A glutamate on a strand of this mRNA interferase offers its negative charge beside a run of mostly nonpolar side chains, with a loop carrying a histidine and an aspartate nearby. This is the target site, and the binder is a nanobody of 126 residues. Every structure and outcome here is a computed prediction, untested by experiment.

Target sequence: MKRGDVYLADLSPVKGSEQGGKRPVVIIQNNTGNKYSPTVIVAAITGKINKAKIPTHVEIDADTYHLDMDSVILLEQIRTIDKKRLLERLTNLSEEKMKEVDNALAISVDLHPLT

Starting nanobody: QVQLQESGGGLVQAGGSLRLSCAASGGTSNARLMAWFRQAPGKAREFAAGINLSGSRIDYEDSVKGRFTISRDNAKNTMYLQMNSLKPEDTAVYYCAAERRISISGTINWDKLKYWGKGTQVTVSS

Backbone model:
């Protein structure tokens, strides 16, 4: 697994109408951690339905990434999860998209160059 | 070019067995979902069986459970349907279908598969 990979993750337990409690996530952890740690740092992905733009969101195009709908990566919804929660590798993001992710992540956690 | 090619159809007596194959080529070689649908004469096409890429999710229409077994061999890019204990009401054109798109909701919708084969006839005599 590498930084920029998109996985289906089981973030259960689930209740109500959710099918299996499974969600797509992108790996944002560095690749040393991806190799050696039992855990991984991820950001949630969700369908883009009537969402306002905010600087911690990164849009991903359905046609470009072969998704069933236009989607958004939520860099304000970061979790550390056990690797056992990762079910299936779905795709990987381009270097250009990951630069957008890097910028949104920096905004989300207030990382800026010193003046 | 995305192509799905069914084979293995034919005429069989009730109680017999057939094995259908669907060879995928081009853009469907790593399809996320593959399924069999069937269309009996004068009826709407209906879902029979479906399988995801890893084989971890398999769904059957109720009337075929226990008699039909879906499988896939990803190294050969081929999906199979083993049909046992065939009945005259299983007579239909059987279609292979596939989807490459990733579901963001994490749910499977067998009714929205994009790629379709030409079908193979299965006829079960009484």
């Amino acid at each position: 697994m590498k930084r920029g990979d998109v996985y289906l993750a089981d973030l259960s337990p689930v209740k109500g109408s959710e099918q299996g409690g499974k969600r797509p996530v992108v790996i944002i952890q560095n690749n040393t951690g991806n190799k050696y740690s039992p855990t991984v740092i991820v950001a949630a992905i969700t369908g883009k339905i009537n969402k306002a733009k905010i600087p911690t969101h990164v849009e991903i195009d359905a046609d470009t990434y072969h998704l069933d709908m236009d989607s958004v990566i939520l860099l304000e919804q970061i979790r550390t999860i056990d690797k056992k929660r990762l079910l299936e590798r779905l795709t990987n993001l381009s270097e250009e998209k990951m630069k957008e992710v890097d910028n949104a992540l920096a905004i989300s956690v207030d990382l800026h160059p010193l003046t | 070019q995305v192509q799905l090619q069914e084979s293995g159809g034919g005429l069989v007596q009730a109680g017999g067995s057939l094995r259908l194959s669907c060879a995928a080529s081009g853009g469907t070689s790593n399809a996320r979902l593959m399924a069999w649908f069937r269309q009996a004469p004068g009826k709407a096409r209906e879902f029979a069986a479906g399988i995801n890429l890893s084989g971890s999710r398999i769904d059957y229409e109720d009337s075929v459970k226990g008699r039909f077994t879906i499988s896939r061999d990803n190294a050969k890019n081929t999906m199979y349907l083993q049909m046992n204990s065939l009945k005259p009401e299983d007579t239909a054109v059987y279609y292979c279908a596939a989807e490459r798109r990733i579901s963001i909701s994490g749910t499977i919708n067998w009714d929205k598969l994009k790629y379709w084969g030409k079908g193979t006839q299965v006829t079960v005599s009484s």

Numbering runs sequentially along each chain and follows no antibody scheme. At the start, binder Arg32 in CDR1 forms a salt bridge with that glutamate, target Glu88. In CDR3, binder Arg101, Ile102 and Ile104 lie along the target loop around Leu67 and Asp68. Each mutant is made from, and compared with, the best design so far, called the reference.

## Mutant 1: R101S/I104L

Is R101S/I104L a help, a hindrance or neither for binding? A hindrance, the prediction says, so the reference stays. Binder Arg101 rests against target Leu67 and Asp68, while binder Ile104 sits among target Pro24, Thr46, Leu67, Met69 and Ser71. The mutant cannot be placed reliably, so its contacts are unknown. Serine's shorter reach or leucine's different branching could be responsible.

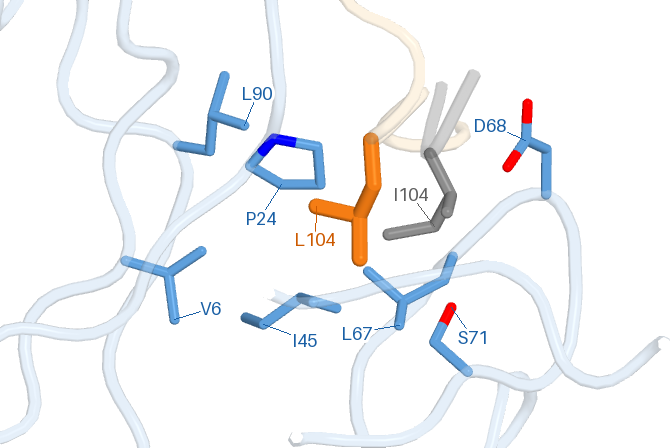
I104L near target Pro24, Ile45 and Leu67, with the old side chain gray, the new one orange and target residues blue. The close-ups each come from a single predicted structure, whose polar contacts are dashed; the text follows the consensus of the predictions, so the two can differ.

## Mutant 2: R101Y/S103G

If the binder differs from the reference only by R101Y/S103G, how does its affinity compare? It is predicted to be far lower, and no dependable pose emerges. Tyrosine replaces a flexible, positive side chain beside target Asp68 with a rigid ring. Binder Ser103 only grazes that aspartate, but glycine could loosen the CDR3 backbone. Either change may contribute.

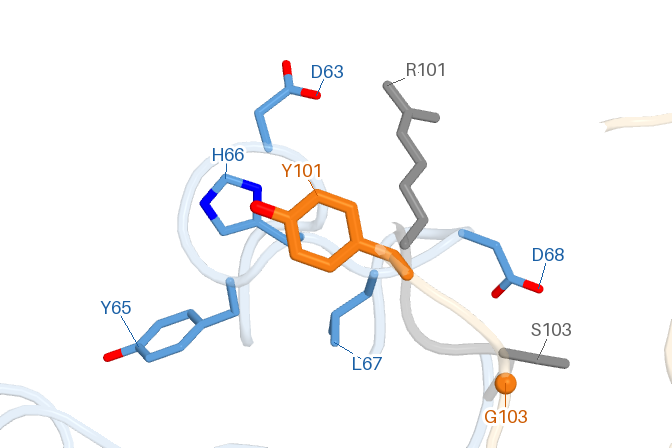
R101Y/S103G laid onto the earlier design's pose, near target His66, Leu67 and Asp68.

## Mutant 3: R100H

Is R100H likely to harm binding? No, it is predicted to be about neutral, and it is not kept. Arginine and histidine at this CDR3 position both just brush target His66, so there seems to be little interaction to lose and none gained.

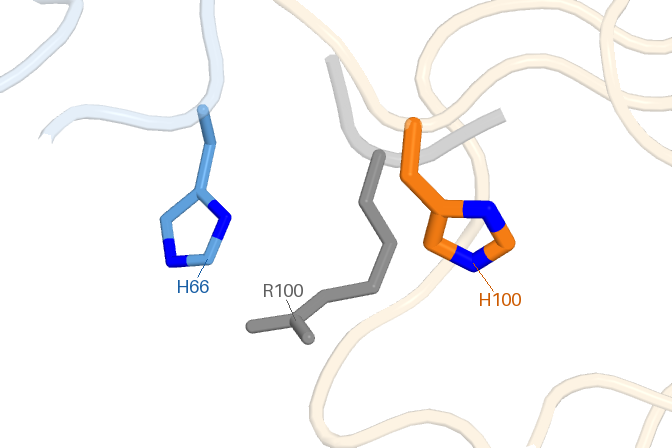
R100H beside target His66.

## Mutant 4: R100P/I104R

Does R100P/I104R disrupt association with the target? Yes, modelled association is weaker, and the mutant has no trustworthy pose. Arginine brings a long, charged side chain to where binder Ile104 meets nonpolar target Pro24 and Leu67, plausibly a poor match. Proline at binder position 100 also restricts the backbone, so the blame cannot be assigned to one mutation.

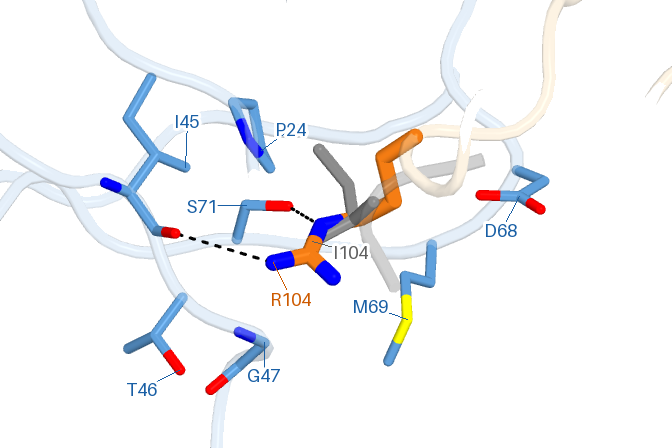
I104R among target Pro24, Ile45, Thr46 and Ser71.

## Mutant 5: S103F

Would you call S103F a gain, a loss or neutral for binding? A predicted gain, and it becomes the reference. Where serine hardly reaches target Asp68, binder Phe103 lies against it, probably because the ring offers more surface. Elsewhere, binder Ser54 in CDR2 gains hydrogen bonds and close contact with target Glu88, while binder Ile104 loses touch with target Met69. Some of the benefit may therefore come from a shift in how the whole nanobody sits.

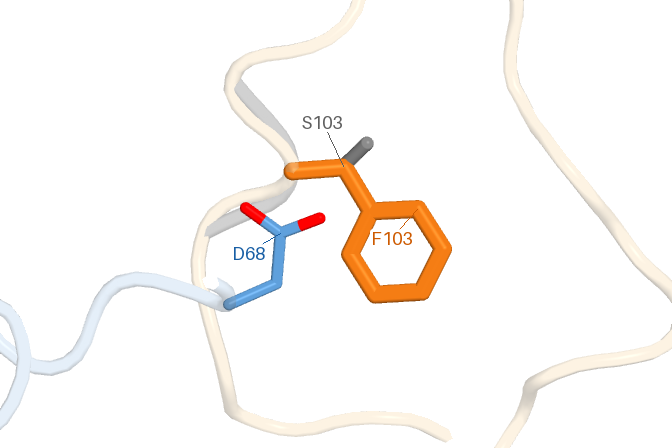
S103F beside target Asp68.

## Mutant 6: S54L/S56F

What is your verdict on S54L/S56F in CDR2: help, hindrance or neither? A hindrance to predicted binding. Binder Phe56 touches target Leu8, Leu87 and Glu88, where serine meets only Leu87. Binder Leu54, however, stays against Glu88 without the hydrogen bonds that Ser54 makes. The added nonpolar contact may not repay the loss of polar partners for the carboxylate.

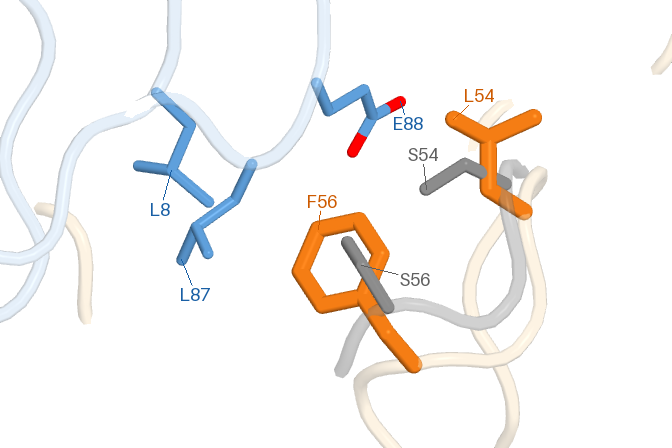
S54L/S56F with target Leu8, Leu87 and Glu88.

## Mutant 7: R100D/I104V

Imagine the reference with R100D/I104V added: how does its affinity compare? It is computed to be higher, and both mutations carry forward. Binder Arg100 has no lasting target contact in the reference, whereas Asp100 makes a backbone hydrogen bond to target His66. Binder Val104 keeps isoleucine's contacts with target Pro24, Ile45, Thr46, Leu67 and Ser71, and its backbone hydrogen bond to Asp68. The new bond is a tempting explanation, although valine's smaller size could also matter.

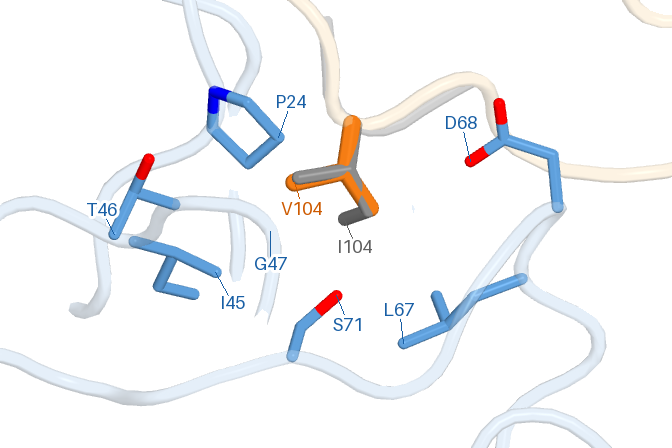
I104V among target Pro24, Ile45, Thr46, Leu67 and Ser71.

## Mutant 8: N52H

Should we expect N52H to harm binding? Yes, the predicted harm is large. Binder Asn52 in CDR2 hydrogen-bonds to target Glu88, while histidine finds no stable partner on the target. Binder Ser54 also loses its hydrogen bonds to Glu88, and binder Arg32 loses its bond to the backbone of target Arg89. The small amide appears to support a polar network that the bulkier ring cannot maintain.

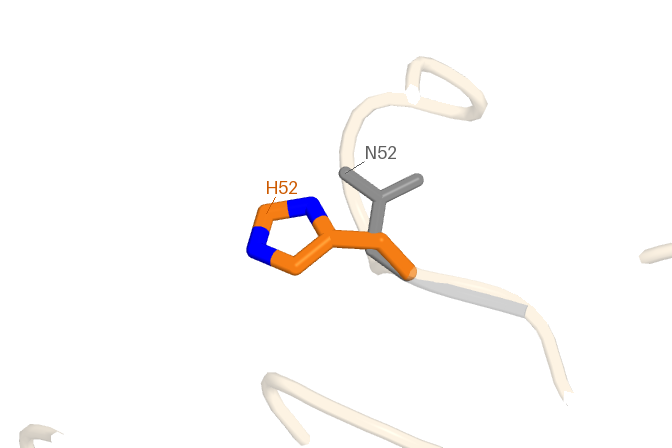
N52H with the old binder laid onto the new pose and no target residue close enough to draw.

## Mutant 9: I102Y

Does I102Y disrupt the association? Yes, severely in the prediction, which yields no reliable pose. Binder Ile102 pairs its backbone with those of target His66 and Asp68, and tucks its side chain against target Leu67, Leu90 and Thr91. A long ring with a polar tip probably fits that space badly and may pull the paired backbones apart.

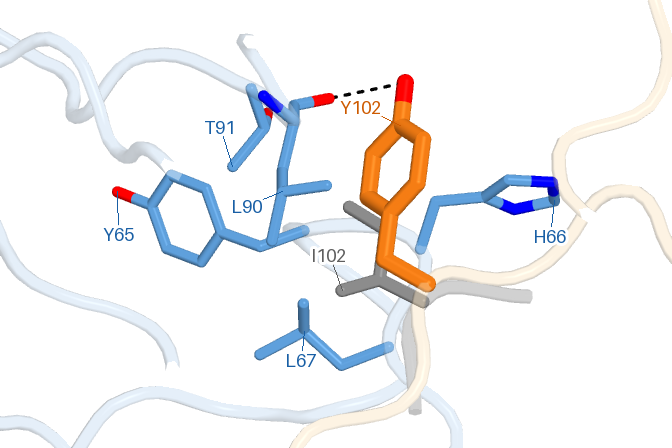
I102Y near target His66, Leu67, Leu90 and Thr91.

## Mutant 10: I102W/F103H

Is I102W/F103H a gain, a loss or neutral? A large loss of predicted binding, with the placement too uncertain to read contacts from. Histidine changes the binder ring that lies on target Asp68, and tryptophan puts still more bulk than tyrosine beside target Leu67 and Leu90. Crowding at binder position 102 would agree with I102Y, though F103H may add to the damage.

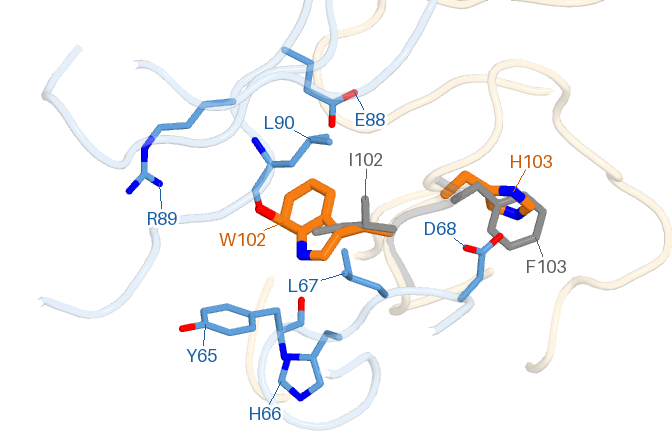
I102W/F103H near target Leu67, Asp68 and Leu90.

## Mutant 11: I102V

Does I102V help binding, hinder it or do neither? It hinders modelled binding, though less than the aromatic replacements do. Binder Val102 preserves the backbone pairing and still meets target Leu67 and Leu90, but no longer reaches Thr91. Binder Val104 also loses contact with target Pro24. Valine is one carbon smaller than isoleucine, so it seems this space can be underfilled as well as overfilled.

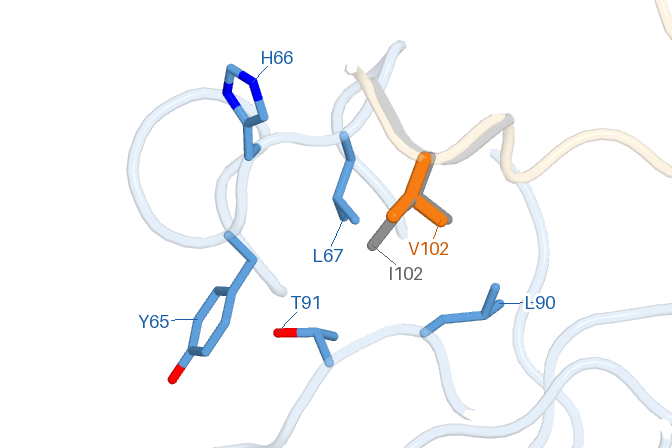
I102V near target Leu67, Leu90 and Thr91.

## Mutant 12: G106S

Suppose G106S is the only change: what happens to affinity? It is predicted to rise, making this mutant the reference. Binder Gly106 in CDR3 skims target Lys22, and serine extends that light contact across target Gly20, Gly21, Lys22 and Arg23. Binder Ser56 also gains a backbone hydrogen bond to Lys22. Serine is less flexible than glycine and may steady the loop at this edge of the site.

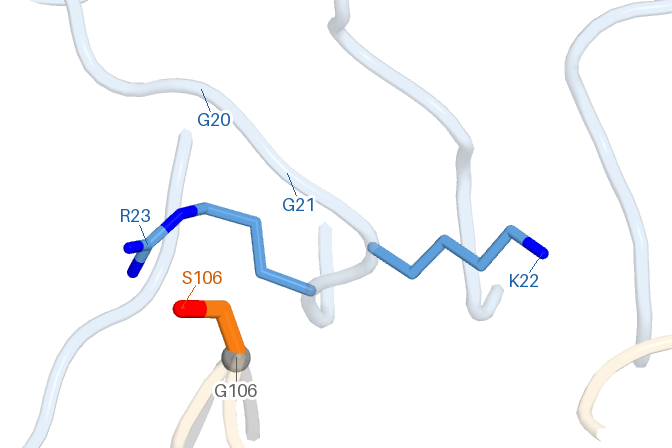
G106S beside target Gly20, Gly21, Lys22 and Arg23.

## Mutant 13: R32D

Is R32D likely to be harmful? Yes, computed binding is far poorer, and no convincing pose remains. Besides its salt bridge with target Glu88, binder Arg32 hydrogen-bonds to the backbone of target Arg89 and Leu90 and leans on Leu90. Aspartate is much shorter, cannot donate those bonds and would be expected to repel the glutamate.

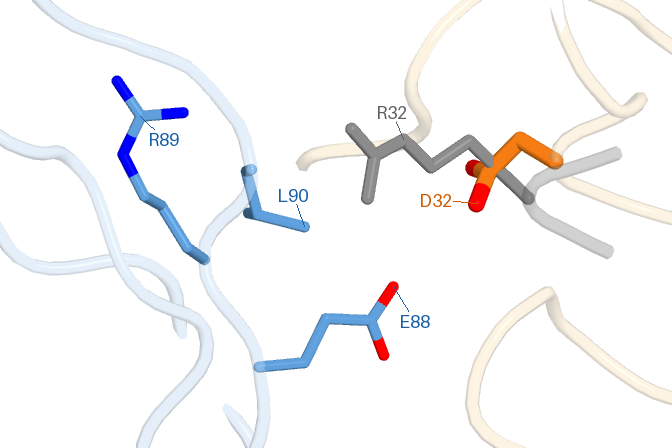
R32D with target Glu88, Arg89 and Leu90.

## Mutant 14: S54T/S105T

Does S54T/S105T disturb the binder's association with the target? Yes, it is predicted to weaken. Binder Thr54 still touches target Glu88, but trades serine's hydrogen bonds to it for a bond to the backbone of target Leu87. In CDR3, Thr105 remains marginal, grazing target Lys22 and now Met69. Binder Ser106 settles against target Gly21, while binder Ser56 loses its bond to Lys22. Keeping a hydroxyl need not mean keeping its partner, though neither mutation is tested alone.

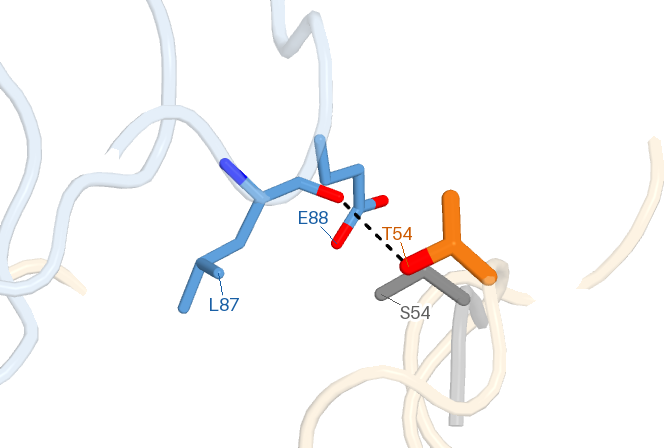
S54T beside target Leu87 and Glu88.

## Mutant 15: A31I/E99D

How would you class A31I/E99D: gain, loss or neutral? A gain in predicted binding, and both mutations join the reference. Neither binder position 31 in CDR1 nor position 99 in CDR3 holds a persistent target contact, before or after. The contacts do not explain this result.

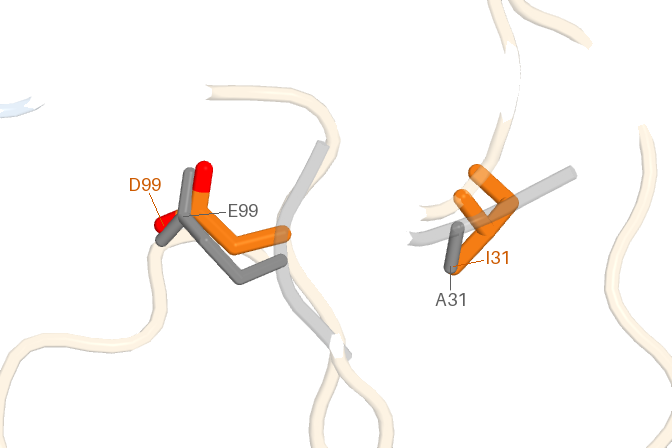
A31I/E99D, with no target residue close enough to draw.

## Mutant 16: D100F/R101S

Would you judge D100F/R101S a help, a hindrance or neither? A hindrance to computed binding. Binder Asp100 rests on target His66 and hydrogen-bonds to it, whereas phenylalanine keeps no regular contact. Binder Arg101 lies along target His66, Leu67 and Asp68, which serine scarcely reaches. Both mutations thin the contact with the same target loop, so both may contribute.

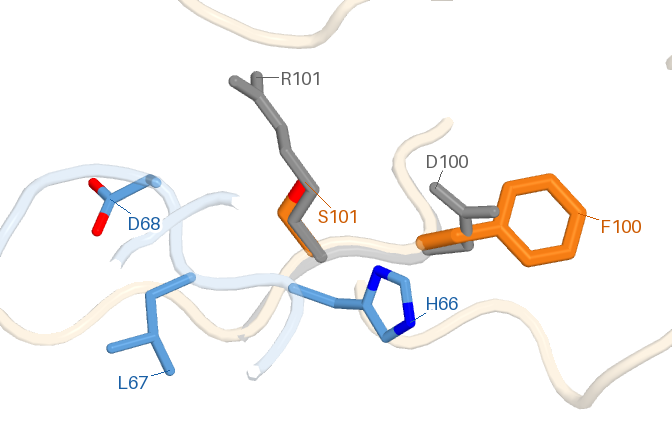
D100F/R101S with target His66, Leu67 and Asp68.

## Mutant 17: S106G

Picture the reference with only S106G changed: how does its affinity compare? It is predicted to be lower, so serine stays. Binder Ser106 sits against target Gly21 in this reference, while glycine only brushes target Lys22 and Arg23. A new hydrogen bond from binder Arg57 to the Lys22 backbone apparently does not compensate. The reversal agrees with the earlier G106S result.

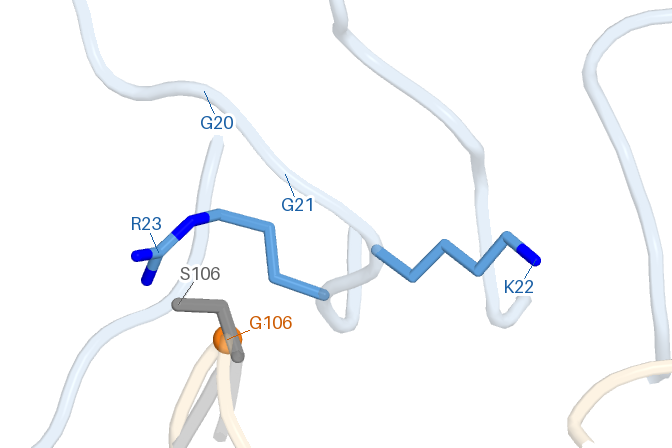
S106G beside target Gly20, Gly21, Lys22 and Arg23.

## Mutant 18: N52R/S54I

Is N52R/S54I likely to hurt binding? Yes, by a wide predicted margin. Arginine might seem a natural partner for target Glu88, yet binder Arg52 makes no consistent target contact, and binder Ile54 touches the glutamate without hydrogen bonding. Binder Arg32 lets go of target Leu90, and binder Ser56 loses its bond to target Lys22. Binder Ser105 gains a hydrogen bond to target Asp68, but the damage around Glu88 probably outweighs it.

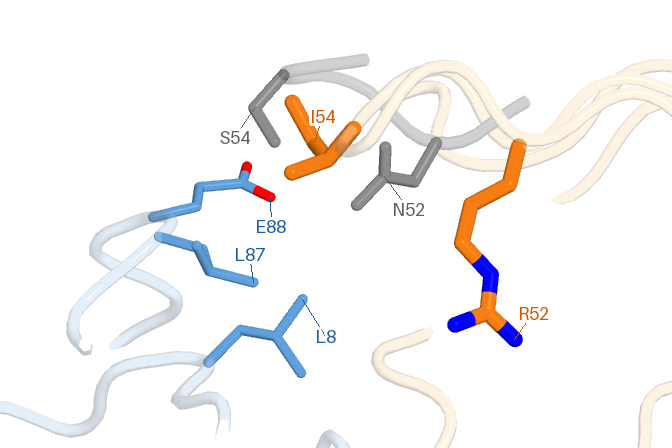
N52R/S54I with target Leu8, Leu87 and Glu88.

## The resulting design

The best design is mutant 15, which carries A31I/E99D/R100D/S103F/I104V/G106S. It is predicted to bind far better than the starting nanobody, and its interface is modelled with confidence.

Final sequence: QVQLQESGGGLVQAGGSLRLSCAASGGTSNIRLMAWFRQAPGKAREFAAGINLSGSRIDYEDSVKGRFTISRDNAKNTMYLQMNSLKPEDTAVYYCAADDRIFVSSTINWDKLKYWGKGTQVTVSS

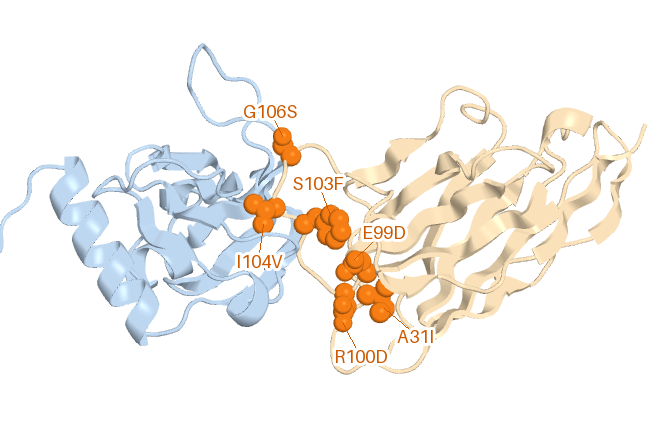
The whole final complex, with the target pale blue, the binder pale orange and side chains that differ from the start as orange spheres.

The predictions favor a binder that surrounds target Glu88 with well-placed polar groups: a long, positive Arg32, a small amide at Asn52 and a small hydroxyl at Ser54. Along the target loop from His66 to Asp68, they favor backbone pairing through binder Ile102, whose medium-sized aliphatic side chain meets target Leu67, Leu90 and Thr91.

Around that anchor, the preferred binder has an aromatic Phe103 against target Asp68 and a small Ser106 beside target Gly21. It also has a polar Asp100 at target His66, a long Arg101 along the loop and a compact, nonpolar Val104 near target Pro24, although the support for these comes from paired mutations. Binder Ile31 and Asp99 are favored as a pair for reasons the contacts do not show.

The predictions argue against a negative charge at binder position 32, larger side chains at 52 or 54 that give up hydrogen bonds to the glutamate, an aromatic or shorter side chain at 102, and glycine at 106. With less certainty, they also discourage serine or tyrosine at 101 and leucine or arginine at 104.